# Design review of a nanobody against a DNA-binding protein

The target is a DNA-binding protein, or possibly one domain of it: MAVTNDELREEFSELGVQILDEVGDLKDKLDQKHHVWKRAEKVAEHFDVSLGSVKSWKRQGLITGYKHDKIVIYDITAIERELFQVTK

The starting binder is a nanobody (VHH) of 116 residues: QVQLQESGGGLVQAGGSLRLSCVASGRSLEDDYDVWFRQAPGKERKFVAAIYGEEPTIAESVKGRFTISRDNAKNTVHLQMNSLKPEDTAVYYCHSLDMETKEHYWGKGTQVTVSS

The predicted pose of the binder on its target:
């Protein structure tokens, strides 16, 4: 019982299609999600600032915190675009 | 009409200091969110320091070595860079955000090169 070259090529092609489909799905999810939500500690890590700096930004009205359940989360994508004009 | 012009960059040996200046014309920086960014070759642009009102923010990676200030009489923002390291080598950009209109203004950048 031997696997032919044609059978290997067909299986490899099918795997390639699956990978391309999964990559396409990830790109669609990234395009649909224009926002990345994180708590203040992760915001601080992302921008290389202290937690106190993130709290100061909120107090100064430079960024907006949104209450979700018992925590406050921040939209990193909006901060990058609106406060720093980071282009991707 | 609004222009930001950086100056003070150059070549410096590790451990040295540089003072960058960003002079604005066409608007006052006093009420803006003013930021220094840097971009090393092949890397994404990174936050370095900001000043809003009288409150500075310094990136943790340069805290203790860099300070930011604004001279409202000269409409200038400064970045004092001490104890420079080769990893500080980058183009440094001045940026200003008008908090009322949300317009962004950028300088053309100034090269800082720190040699071993």
């Amino acid at each position: 019982m031997a696997v032919t070259n044609d059978e290997l090529r067909e299986e490899f092609s099918e795997l390639g299609v699956q990978i391309l489909d999964e990559v396409g799905d990830l790109k669609d999810k990234l395009d649909q999600k224009h926002h990345v939500w994180k708590r203040a500690e992760k915001v601080a890590e992302h921008f290389d600032v202290s937690l106190g700096s993130v709290k100061s930004w909120k107090r100064q009205g430079l960024i907006t915190g949104y209450k979700h359940d018992k925590i406050v989360i921040y939209d990193i994508t909006a901060i990058e675009r609106e406060l720093f004009q980071v282009t991707k | 009409q609004v222009q930001l012009q950086e100056s003070g960059g150059g070549l410096v040996q590790a451990g040295g200091s540089l003072r960058l200046s960003c002079v604005a014309s066409g608007r006052s920086l006093e009420d803006d969110y003013d930021v220094w960014f840097r971009q090393a070759p092949g890397k994404e642009r990174k936050f370095v320091a900001a000043i809003y009102g009288e409150e500075p923010t310094i990136a943790e990676s340069v805290k203790g070595r860099f300070t930011i200030s604004r001279d409202n009489a000269k409409n200038t923002v400064h970045l004092q860079m001490n104890s420079l390291k080769p990893e500080d080598t980058a183009v440094y950009y001045c940026h200003s955000l008008d908090m009322e209109t949300k317009e962004h203004y950028w300088g053309k950048g100034t090269q800082v090169t720190v040699s071993s």

The site combines the target's helical residues F47, S53, S56, W57, R59, Q60 and R81 to F84 with its loop residues D48 to S50, L62, Q85 and V86. At the start, binder Y33, V35, F37, F47, L97 and M99 cover the hydrophobic group of target L62, L83 and F84. In CDR2, binder Y52, E55 and T57 meet the target stretch from S56 to L62. Binder A59, E60 and S61 lie along target D48, while binder H104 and W106 reach target Q85.

Numbering is sequential along each chain and follows no antibody scheme. The structures are computed, and every verdict on binding is a prediction from a modeled interface, not a measurement.

Step 1. Versus the starting design, the H104L variant is predicted to be the weaker binder. H104, in CDR3, hydrogen bonds to the backbone of target E82 and rests against target Q85. A leucine side chain cannot form that bond, which may account for the loss, but the variant cannot be placed reliably and its contacts are unknown. H104 stays.

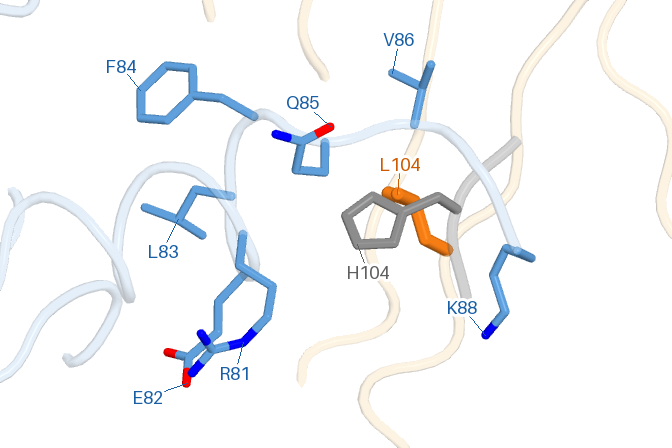
H104L, with the old side chain in gray, the new one in orange, and target residues including E82 and Q85 in blue. Only one of the repeated predictions is pictured each time, with dashes for its possible hydrogen bonds; the discussion ignores those that don't recur across predictions.

Step 2. Following Y33Q/Y52W/H104D, the modeled complex is far less stable. Binder Y33 in CDR1 lies on target L62, L83 and F84, and binder Y52 on target Q60 and L62. The mutations put a polar amide against hydrophobic surface, enlarge the ring at 52 and remove the histidine that bonds to target E82. No dependable binding geometry emerges to separate these effects, and the set is dropped.

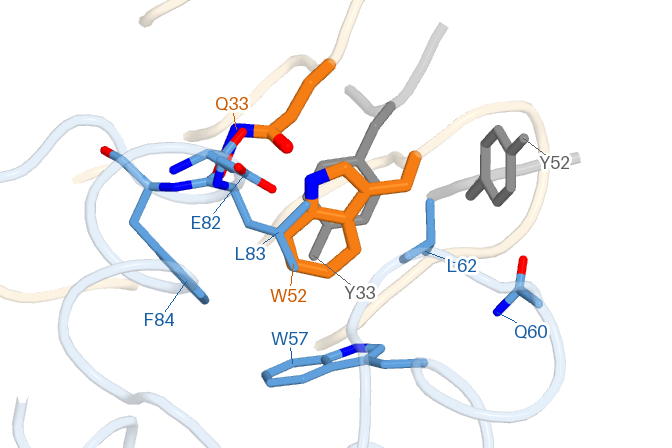
Y52W and Y33Q with target residues including Q60, L62, L83 and F84.

Step 3. Introduced into the binder, V35I/Y52E/L97V/H104L gives a predicted affinity that is severely compromised. Binder V35 and L97 originally touch target F84 and L83, respectively, and where their replacements sit is uncertain. H104L is already unfavorable alone. Reshaping the aliphatic contacts or placing a charge beside target L62 may add to the cost. The starting design stands.

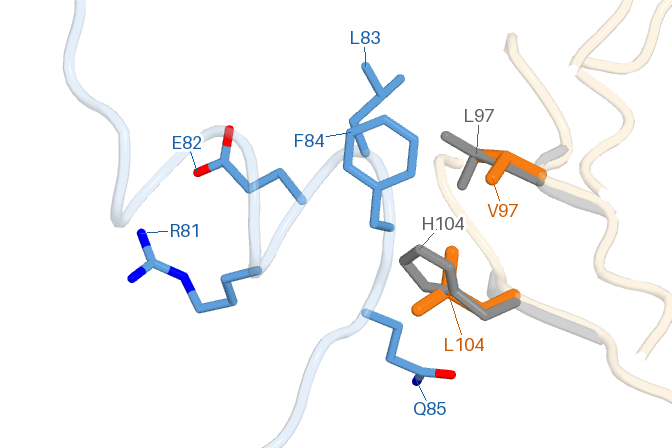
H104L and L97V laid onto the earlier design's pose, with target R81 to Q85.

Step 4. According to the prediction, Y33D/E55D/I58Q/L97W binds far worse than the starting design. Binder E55 hydrogen bonds to target S56 and Q60 and forms a salt bridge with R59, whereas binder I58 only grazes target D48 and V49. The variant has no trustworthy placement. A carboxylate at 33 facing hydrophobic residues and a bulky tryptophan beside target L83 are both plausible liabilities, and none of the mutations is kept.

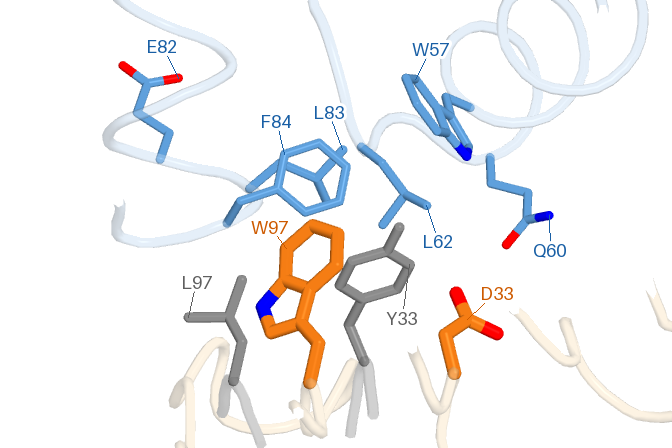
Y33D and L97W with target residues including L62, L83 and F84.

Step 5. The Y33I/V35M/H104D variant is expected to bind on par with the starting design. Binder I33 keeps target L62 and L83 but not F84, which binder M35 still contacts. D104 stays against target Q85 without the bond to E82. Elsewhere, binder F37 gains target V86, and binder W106 loses its hydrogen bond to Q85. Other hydrophobic residues thus seem acceptable at 33 and 35, although gains and losses may be canceling. The variant is not adopted.

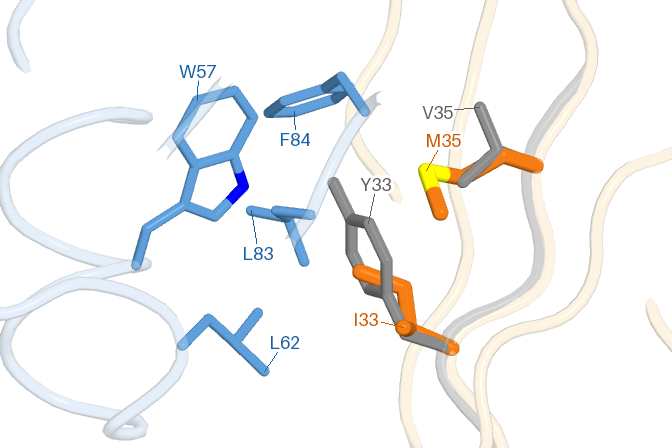
Y33I and V35M with target W57, L62, L83 and F84.

Step 6. Compared with the starting design, Y33F/V35T/I58L is predicted to be much the stronger binder. The mutated positions keep their target partners: F33 covers L62, L83 and F84, T35 meets F84, and L58 remains at the fringe of D48 and V49. Binder F47 now reaches target W57, while binder E55 gives up its bond to Q60. Removing the tyrosine hydroxyl may make the ring easier to bury, but the contacts hardly explain so large a gain, and no mutation is isolated. This becomes the best design so far.

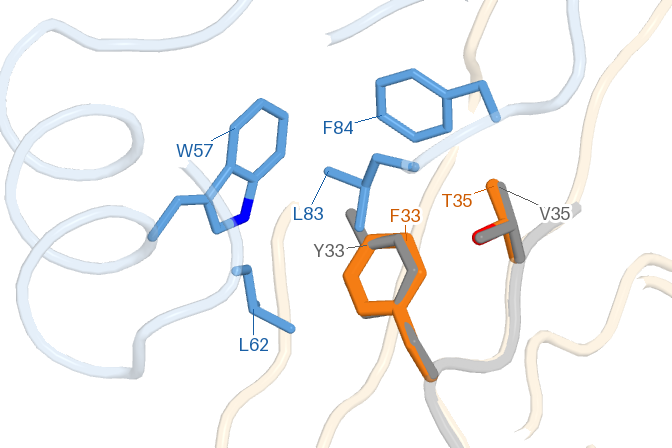
Y33F and V35T with target W57, L62, L83 and F84.

Step 7. After F33I/T35S/L97N/H104R, the complex is computed to be far less stable than with the best design so far. Its geometry is unresolved. Serine and asparagine offer less nonpolar surface to target F84 and L83, and arginine brings a long, charged chain to the position beside E82. Isoleucine at 33 is tolerated in step 5, which suggests that the cost lies in the other mutations or the combination. All are discarded.

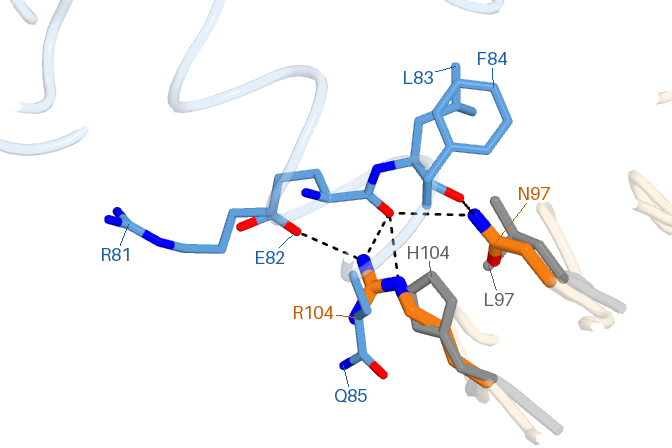
H104R and L97N with target R81 to Q85.

Step 8. On its own, E55G improves the predicted affinity. In the best design so far, binder E55 retains only its hydrogen bond to target S56, and glycine makes no lasting contact at all. However, the neighboring binder E54 now hydrogen bonds to S56, forms a salt bridge with R59 and makes a backbone hydrogen bond with Q60. Glycine's backbone freedom probably lets CDR2 present a better-placed glutamate to this polar face of the helix. E55G is carried forward.

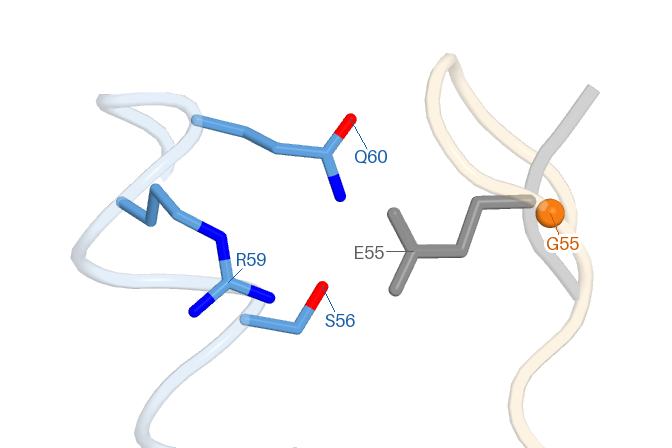
E55G with target S56, R59 and Q60.

Step 9. In the prediction, Y52K/E54D/H95W binds far worse than the best design so far. The mutations remove the ring against target Q60 and L62, shorten the acid that reaches target S56 and R59, and enlarge a CDR3 residue that touches target F84. Lost packing, lost reach and crowding are all possible, but the model offers no settled arrangement to check them against. The set is rejected.

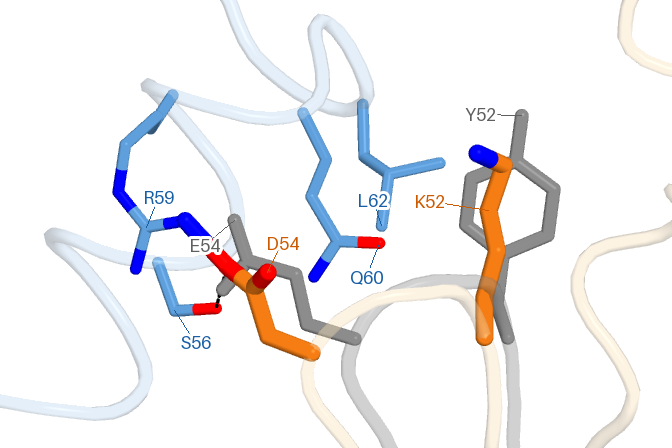
E54D and Y52K with target S56, R59, Q60 and L62.

Step 10. T35V/Y52R/G53L/L97G is expected to show much weaker binding than the best design so far. Glycine at 97 deletes the side chain that meets target L83, and arginine replaces the ring at 52. Leucine adds bulk where binder G53 just brushes target Q60, while position 35 returns to its original valine. The new contacts cannot be read with confidence, so no single cause can be assigned, and nothing is kept.

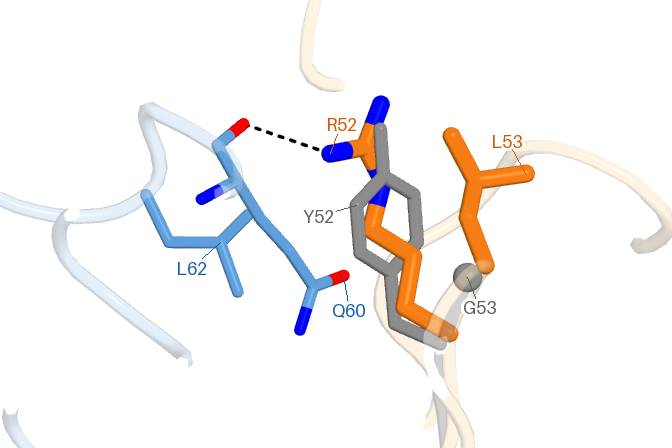
Y52R and G53L with target Q60 and L62.

Step 11. Against the best design so far, Y52Q is predicted to be the weaker binder. Tyrosine sits firmly against target Q60 and L62, whereas glutamine only skims them. A flexible amide apparently cannot replace the broad packing surface of the ring, even though it can form hydrogen bonds. Y52 stays.

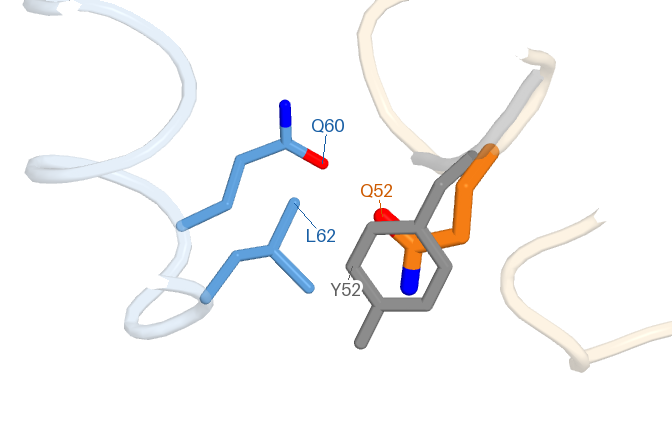
Y52Q with target Q60 and L62.

Step 12. With F33Q/T35S/Y52A/A59M, the modeled complex is much less stable. The binder loses the aromatic rings that touch target L62, trims its residue against F84 and adds a long side chain where A59 meets target D48. The model cannot position this variant with any certainty. Thinner hydrophobic coverage is a reasonable explanation, and the best design so far is unchanged.

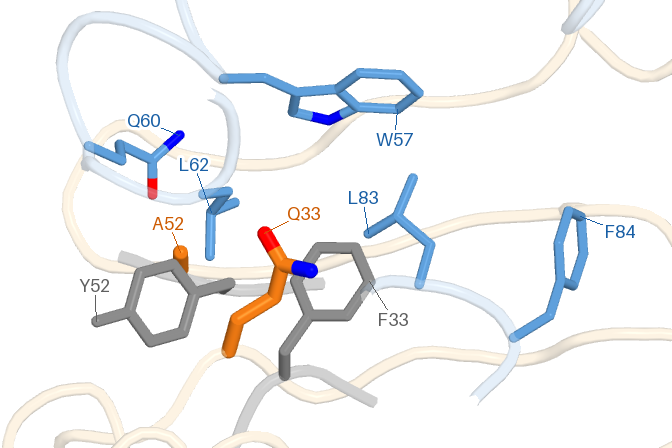
F33Q and Y52A with target residues including Q60, L62, L83 and F84.

Step 13. The single mutation Y52I sharply reduces the predicted affinity. Isoleucine keeps the contact with target L62 but loses Q60, and a new contact between binder H104 and target F84 does not compensate. Together with step 11, this suggests that position 52 depends on the shape and reach of tyrosine, and that hydrophobicity alone is insufficient. The contacts do not explain why isoleucine fares worse than glutamine. Y52 is again retained.

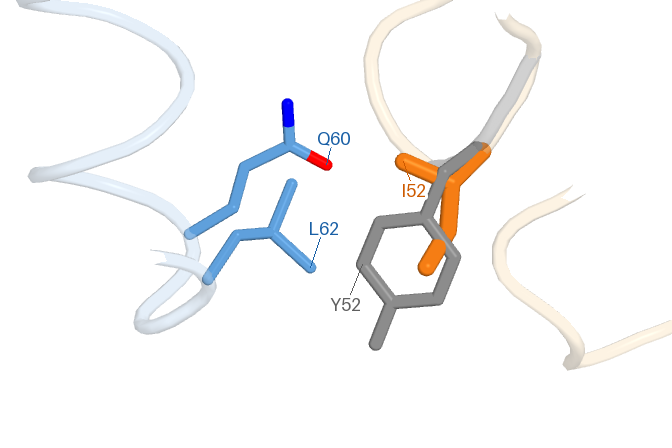
Y52I with target Q60 and L62.

Step 14. As modeled, D98N binds about as well as the best design so far. Neither aspartate nor asparagine at this CDR3 position has a persistent contact with the target, although the flanking binder residues L97 and M99 do. The charge here appears to matter little, and the mutation is not taken up.

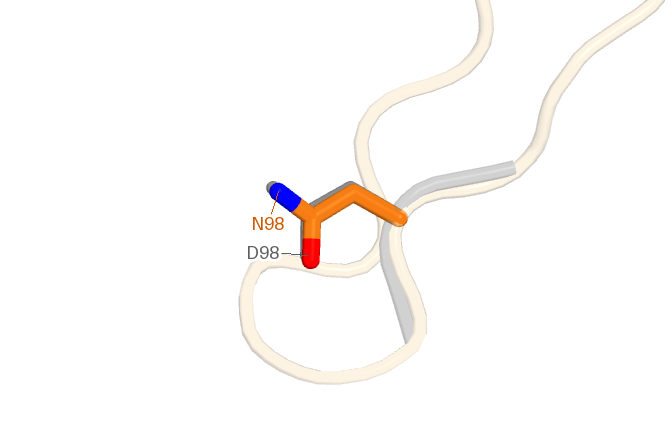
D98N, with no target residue near enough to be drawn.

Step 15. E30A/D32S/D34N/T57Y is expected to bind more strongly than the best design so far. Binder T57 touches target V49 and W57 and hydrogen bonds to the latter. The larger Y57 lies along target S53, S56 and W57 and hydrogen bonds to S56 and Q60, a good match of ring and hydroxyl to a partly polar helix face. Binder H95 also gains a bond to the backbone of target F84, while binder Y52 loses Q60. T57Y is the most visible change, but the CDR1 mutations remove negative charge and could contribute without any steady contact, so the credit cannot be divided. The whole set is carried forward.

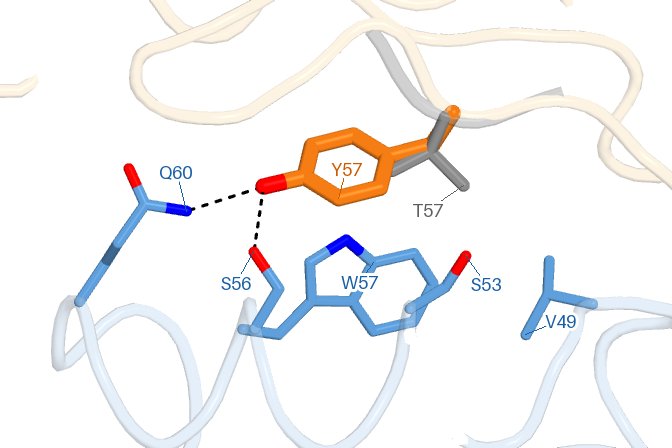
T57Y with target V49, S53, S56, W57 and Q60.

Step 16. Relative to the best design so far, H104N is predicted to be the weaker binder. H104 here bonds to the backbone of target E82 and contacts L83, F84 and Q85, while asparagine keeps only Q85. Binder W106 also loses its bond to target Q85 and its contact with V86, and binder F47 loses target W57. Histidine seems to help seat this edge of the interface, and it is retained.

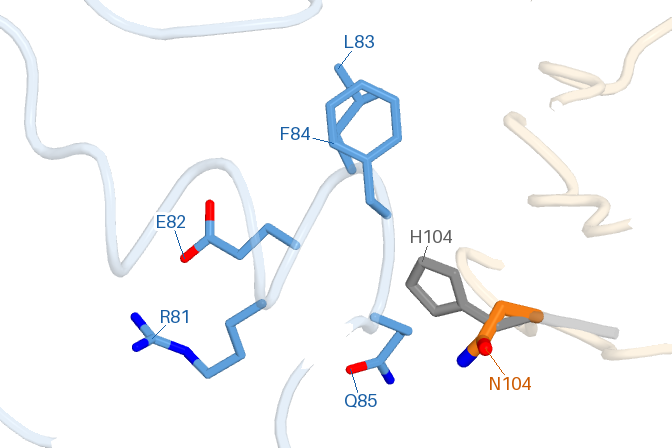
H104N with target R81 to Q85.

The best design overall comes from step 15 and carries E30A/D32S/Y33F/D34N/V35T/E55G/T57Y/I58L. It is predicted to bind far better than the starting design, and its interface is modeled with confidence.

Its sequence is: QVQLQESGGGLVQAGGSLRLSCVASGRSLADSFNTWFRQAPGKERKFVAAIYGEGPYLAESVKGRFTISRDNAKNTVHLQMNSLKPEDTAVYYCHSLDMETKEHYWGKGTQVTVSS

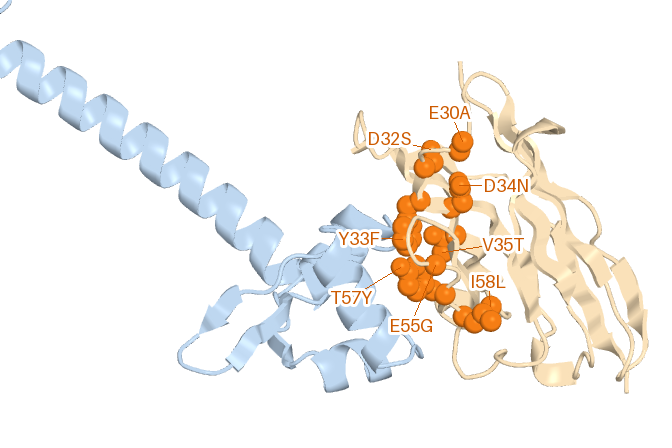
The whole final complex, with the target in pale blue, the binder in pale orange and side chains that differ from the start as orange spheres.

The predictions favor a binder that covers target L62, L83 and F84 with largely nonpolar surface. Binder F33 spans that patch, supported by T35, F37, F47 and H95 on F84, L97 on L83, and M99 and Y52 on L62. Tyrosine is the preferred residue at 52, where both single replacements lower predicted binding.

Along the target helix from S53 to Q60, the models favor side chains with reach and hydrogen-bonding ability: glutamate at binder 54 to pair with target R59, glycine next to it at 55, and tyrosine at 57, though the last is tested only alongside a less acidic CDR1. At the edges, histidine at binder 104 engages the backbone of target E82, and binder W106 meets Q85 and V86. Binder E60 and S61 bond to target D48 in both the starting and final designs, but are never varied.

The predictions argue against replacing Y52 and against leucine or asparagine at 104. Polar or charged residues at 33 and substitutions of L97 also look unfavorable, although that evidence comes only from combined mutations.